# Mutational analysis of a minibinder against a peptidyl-prolyl isomerase

The target is a peptidyl-prolyl cis-trans isomerase from Bacteroidales.

Target sequence: MSLKHKEYKEANERFLKENLTEEEVMELPCGVQYKILLRGNGPVPTAKSTVKVHYRGTLIDGKVFDDSFARKRPETFRVKDVIEGWQEALKAMPTGSRWIIYIPYELGYGTRACGNIPAYSTLIFEVELQGVKG

Starting binder sequence: MSALEELERAAEDLRSNPPESPEEARRKLERVINAIERLKEEGKGEEEAIDRLLEILRKYKESGAEGASMLQVIAALFNYIKRAASLLR

Predicted structure:
Amino acid sequence: MSLKHKEYKEANERFLKENLTEEEVMELPCGVQYKILLRGNGPVPTAKSTVKVHYRGTLIDGKVFDDSFARKRPETFRVKDVIEGWQEALKAMPTGSRWIIYIPYELGYGTRACGNIPAYSTLIFEVELQGVKG
Amino acid sequence: MSALEELERAAEDLRSNPPESPEEARRKLERVINAIERLKEEGKGEEEAIDRLLEILRKYKESGAEGASMLQVIAALFNYIKRAASLLR
């Protein structure tokens, strides 16, 4: 691993350690962290659910890698088909909620680059859970 | 070359060289789909998991999706490959 890759990996890991010190930030048993921006009162998805979401994904330096709001349409996903960090967050998230979730790379795209997402990236998503079926 | 090796190569190309046009996306997704269909024909892997993966891939091929849709495809695809490689050793 090059020095730049090691430094980036450590920056992403340090981000999560520092983020967890914020009082409003909570952590799921799997290691996903979250902050509730709006608490919903609807059903919580299960592993078998299909969800309708709006979301924006960013890296720790603020670079946006995905944004359903920019596309002006929500996306529909089966919970089992998304990255593990999303699966765990959605199964804790009442419908109607808006959260920021912080996903360690092990629960995201891992140790290899994926498109514009570098290896070892912490993924930050603002997620608006609009609907759930199943 | 085995169907799993073909799938791994097609998946790695998609991950490492993201398509820059809807036509390129369709071509790369078709290559992945063909490898998975070959794996299904050979009776390898879990048929339900293969069918779900094919459904995802065909949806995104037809839409010409890029960006978030491609990231979701890659997530589902590599989760499947990891399990398939473990099971077929």

All structures and mutational effects described here come from computation rather than from experiment.

## Helix 4 and the preceding loop

Round 1 introduces A75E into binder helix 4, where the alanine rests against target I83. The mutation is predicted to weaken binding greatly, and the starting design remains the running best. No reliable binding mode emerges, probably because glutamate brings both bulk and charge to a close, hydrophobic contact.

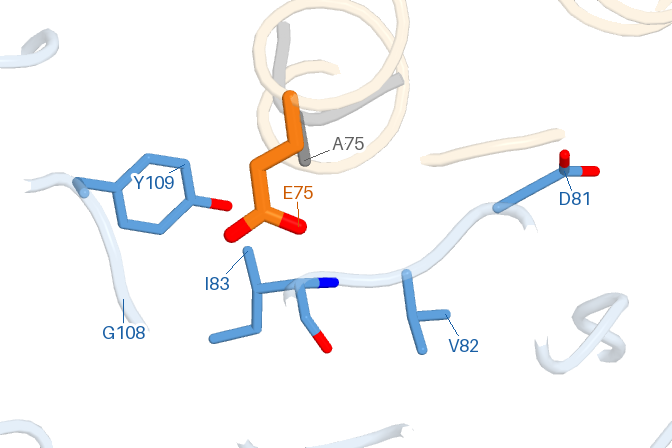
A75E overlaid on the earlier pose near target V82, I83 and Y109, with the old side chain gray, the new one orange and target residues blue. Dashes in these pictures mark polar contacts in a single prediction; only those that persist from model to model count as bonds in the text.

Round 2 tests L71Y. The leucine, also in helix 4, lies against target F65, Y109, C114 and I117, and its backbone hydrogen-bonds to Y109. The variant far outperforms the starting design in silico and becomes the running best. Tyrosine keeps those contacts, reaches target D66 and hydrogen-bonds to the N116 backbone. Its ring likely fills the hydrophobic patch more fully while presenting a hydroxyl to the polar rim.

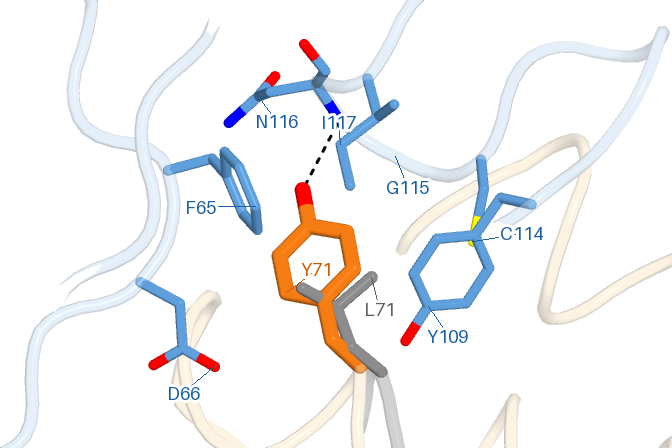
L71Y among target F65, D66, Y109, C114, N116 and I117.

Round 3 makes A68L in the preceding loop, where the alanine only grazes target F65, D66 and R71. By the model, this variant is much less likely to bind, and it is set aside. Its placement on the target is uncertain, which the alanine's faint contacts do not explain.

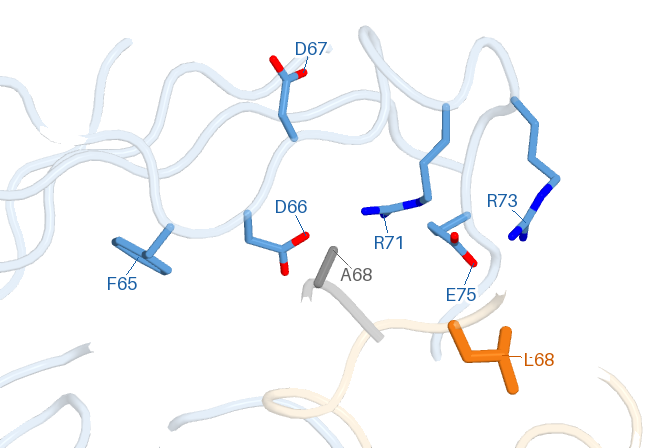
A68L overlaid on the earlier pose near target F65, D66 and R71.

In round 4, Y71E replaces the binder tyrosine that spans the target's F65 and Y109 patch and bonds to the N116 backbone. The mutation is predicted to impair binding severely. The model finds no dependable complex, plausibly because glutamate removes the ring and sets a negative charge among nonpolar groups, near target D66.

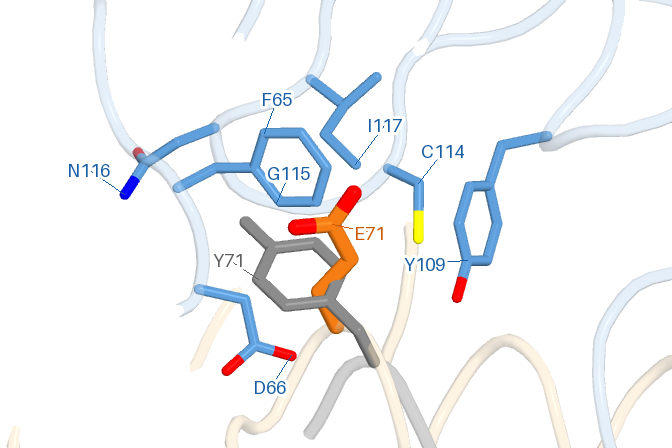
Y71E overlaid on the earlier pose among target F65, D66, Y109 and N116.

## Helices 1 and 4 at the target's Y109–I117 loop

Round 5 places R15I in binder helix 1. The arginine lies along target R112 and C114 and hydrogen-bonds to the backbone of Y109, R112 and A113. The variant underperforms the running best by a wide margin in silico. Isoleucine merely brushes target A113, C114 and G115, suggesting that the lost hydrogen bonds outweigh any relief of repulsion from R112.

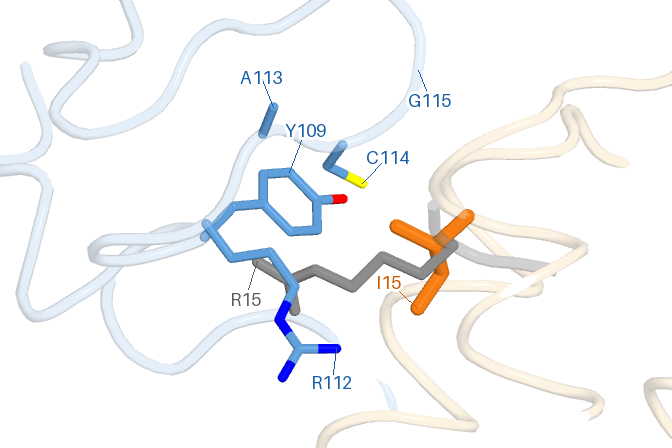
R15I beside target Y109, R112, A113 and C114.

Round 6 tries Y71R, exchanging the ring that contacts target F65, D66, Y109, C114 and I117 for a long, basic side chain. Binding is predicted to weaken sharply. No well-defined pose results; although arginine could in principle pair with target D66, it presumably suits the surrounding hydrophobic surface poorly.

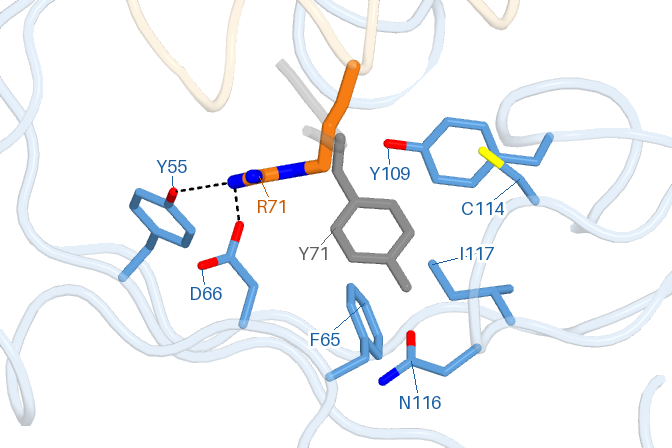
Y71R among target Y55, F65, D66 and Y109.

Round 7 substitutes methionine, Y71M, for the same tyrosine against target F65 and Y109. The model rates this variant far less likely to bind and cannot position it with confidence. Hydrophobicity alone thus seems insufficient to match tyrosine, whose rigid ring, hydroxyl or both may be responsible for the difference.

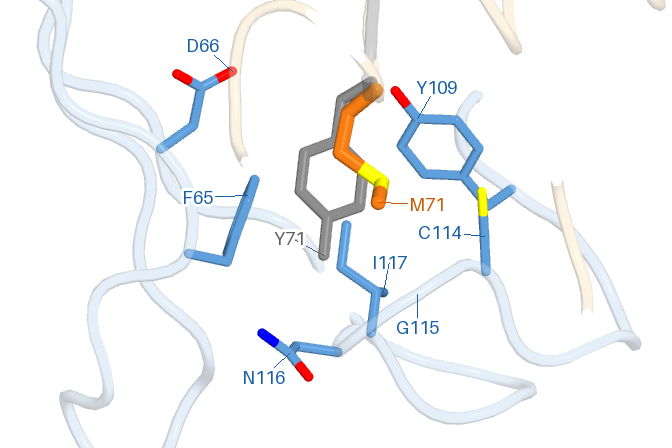
Y71M among target F65, Y109, C114 and I117.

In round 8, R15N puts a short amide in place of the arginine that bonds to the target backbone at Y109, R112 and A113. The mutation is predicted to impair binding greatly. The complex is left poorly defined. Asparagine can donate hydrogen bonds, but it is probably too short to reach the same acceptors.

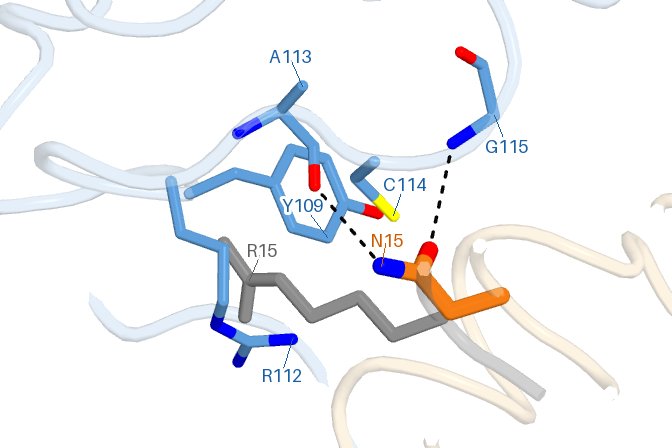
R15N beside target Y109, R112 and A113.

Round 9 reverses the charge with R15E, at a site where the binder's arginine sits close to target R112. In silico, the variant underperforms heavily, and no trustworthy pose is found. Glutamate might attract R112, but it cannot donate hydrogen bonds to backbone carbonyls, which appear to matter more here than the neighboring charge.

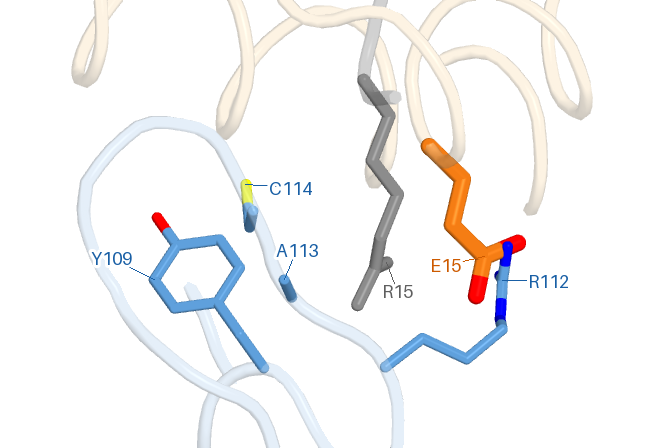
R15E overlaid on the earlier pose beside target Y109, R112 and A113.

Round 10 examines R15M, offering a long, neutral chain where arginine contacts target R112 and C114 and bonds to the loop backbone. The mutation is predicted to weaken binding substantially. Methionine still touches target C114, and its backbone hydrogen-bonds to that of G115, but the side-chain bonds are gone. Length without donor groups appears inadequate.

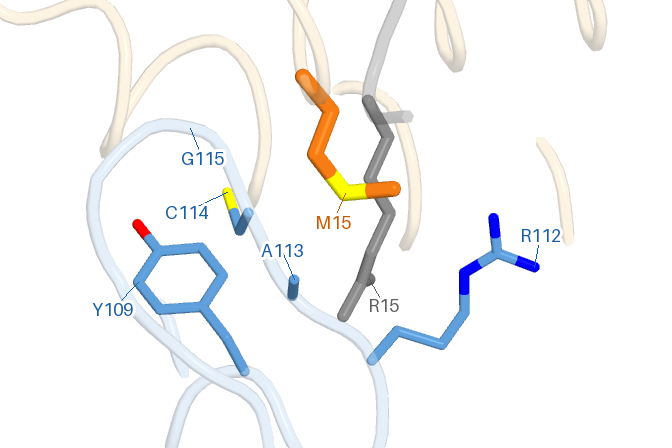
R15M beside target R112, C114 and G115.

In round 11, Y71S retains a hydroxyl but removes the ring that covers target F65, Y109 and I117. The variant is much less likely to bind, by the model, and has no convincing docked arrangement. Serine is presumably too small to cover the patch or carry its hydroxyl to target N116.

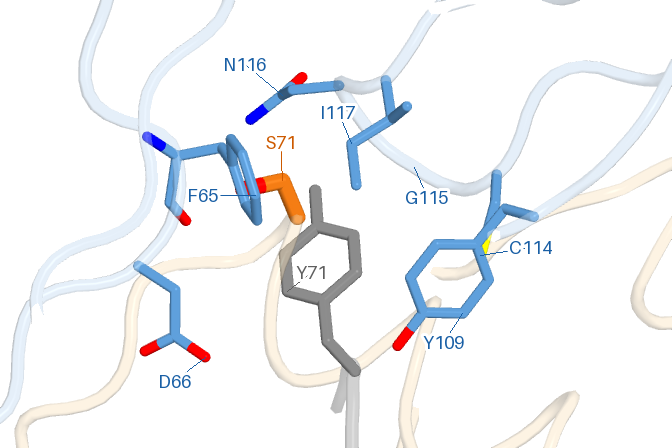
Y71S overlaid on the earlier pose among target F65, Y109, N116 and I117.

Round 12 applies R15Y to the arginine that engages the backbone of target Y109, R112 and A113. Binding is predicted to be severely impaired, so the running best still carries L71Y alone. The model settles on no clear pose. A single hydroxyl on a stiff ring probably cannot replace arginine's flexible array of donors.

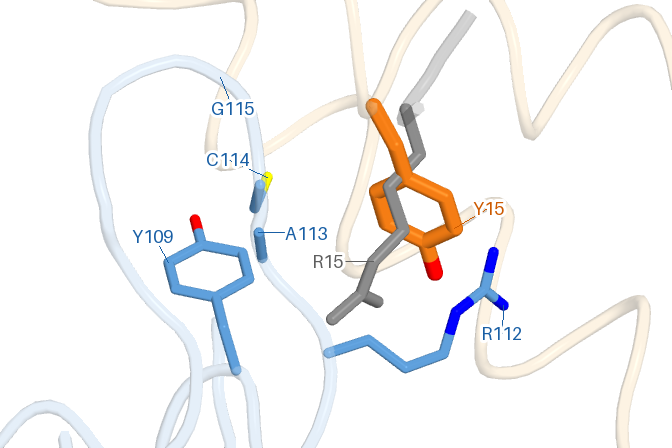
R15Y beside target Y109, R112, A113 and C114.

## The surface around target R73–I83

Round 13 introduces Q72Y into helix 4, where the glutamine contacts only target F77. The mutation is predicted to strengthen binding and joins L71Y in the running best. Tyrosine lies against target F77, D81 and V82 and hydrogen-bonds to D81 and the R78 backbone. As at binder position 71, a ring with a polar tip seems to suit a nonpolar surface edged by hydrogen-bonding partners.

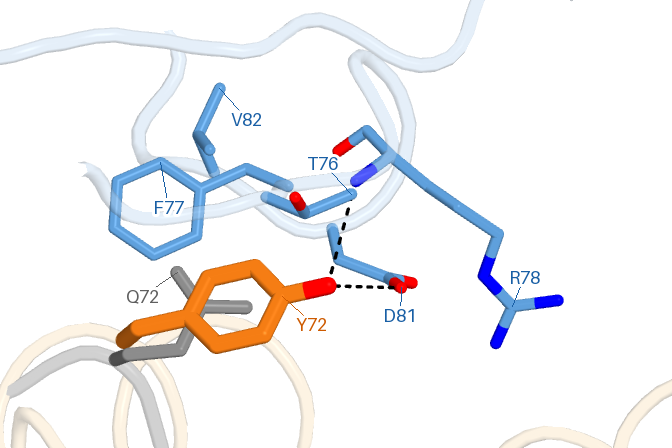
Q72Y among target F77, R78, D81 and V82.

Round 14 repeats A68L on this new background, in which the alanine just skims target E75. This time the variant outperforms the running best in silico, and the leucine is carried forward. It makes only glancing contact with target R73, too little to explain the gain. Since Q72Y is the sole sequence difference from round 3, that mutation may seat the binder loop differently and leave room for leucine.

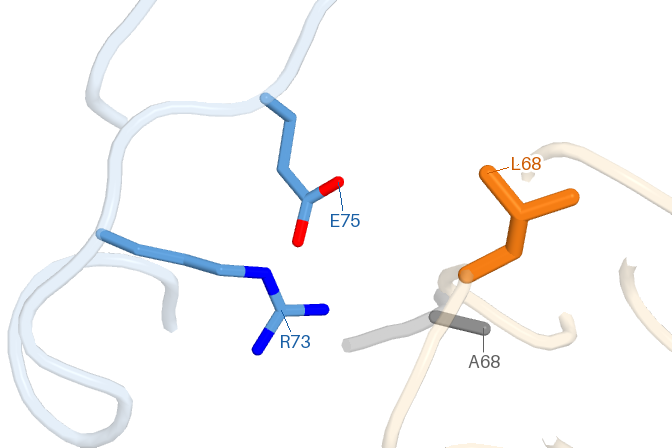
A68L near target R73 and E75.

In round 15, Y72I replaces the tyrosine that contacts target F77 and V82 and bonds to R78 and D81. The mutation is predicted to weaken binding greatly and is dropped. Isoleucine touches target Y55 and F77 but makes neither hydrogen bond, and the backbone of binder E66 loses its bond to target R73. The shorter, nonpolar chain apparently cannot bridge to D81.

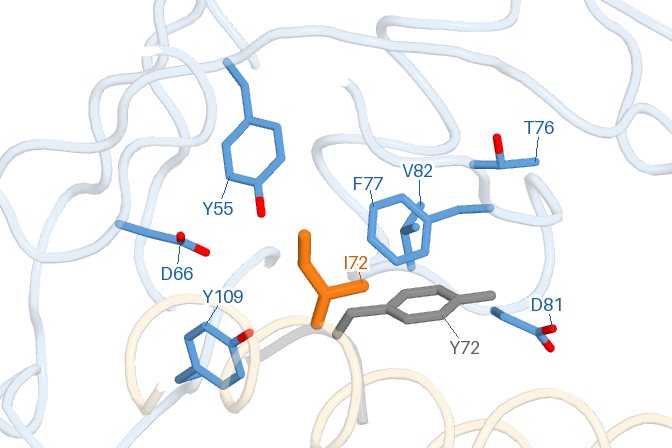
Y72I among target Y55, F77, D81 and V82.

Round 16 makes R52Y in binder helix 3. The arginine rests against target R78 despite their like charges, and hydrogen-bonds to it through its own backbone. The variant underperforms in silico, though less drastically, and is not kept. Tyrosine preserves the packing but lacks the hydrogen bond, a loss that may outweigh the removal of charge repulsion.

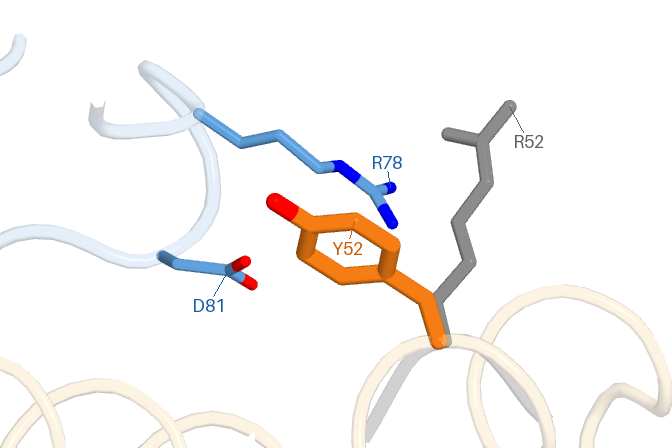
R52Y beside target R78 and D81.

Round 17 tests A75W at the helix 4 alanine, which now sits against target V82. By the model, the variant is far less likely to bind. Tryptophan reaches target D81, V82, I83 and Y109, but the binder shifts, and its R15, R52 and E66 lose hydrogen bonds to target Y109, R78 and R73, respectively. The bulky ring probably wedges the binder out of position.

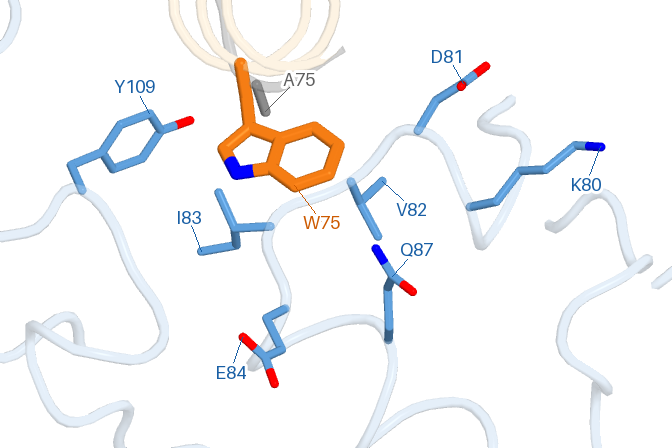
A75W among target D81, V82, I83 and Y109.

## The interface as a whole

The best design combines L71Y, Q72Y and A68L. It far outperforms the starting design in silico, and its interface is predicted with confidence.

Final binder sequence: MSALEELERAAEDLRSNPPESPEEARRKLERVINAIERLKEEGKGEEEAIDRLLEILRKYKESGAEGLSMYYVIAALFNYIKRAASLLR

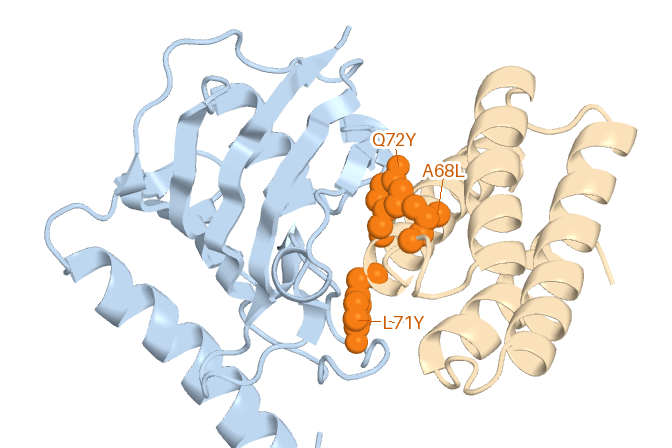
The final complex, with the target pale blue, the binder pale orange and side chains that differ from the start as orange spheres.

The predictions favor an interface carried by binder positions 15, 71 and 72, all of which combine packing with hydrogen bonds to the target backbone. Tyrosine is preferred at 71, covering the target's F65 and Y109 patch while reaching N116, and at 72, linking target F77 to R78 and D81. Position 15 favors the reach and donor groups of arginine. Binder position 75 is best kept small, and leucine at 68 helps only once Y72 is present. Further modelled support, untested by mutation, includes a salt bridge from binder E12 to target R112 and hydrogen bonds from binder N79 to the target's K80–V82 backbone.

The predictions disfavor charged, small or nonaromatic replacements at binder position 71, isoleucine at 72, and bulky or acidic residues at 75. They also argue against replacing binder R15 or R52 merely because a target arginine lies nearby.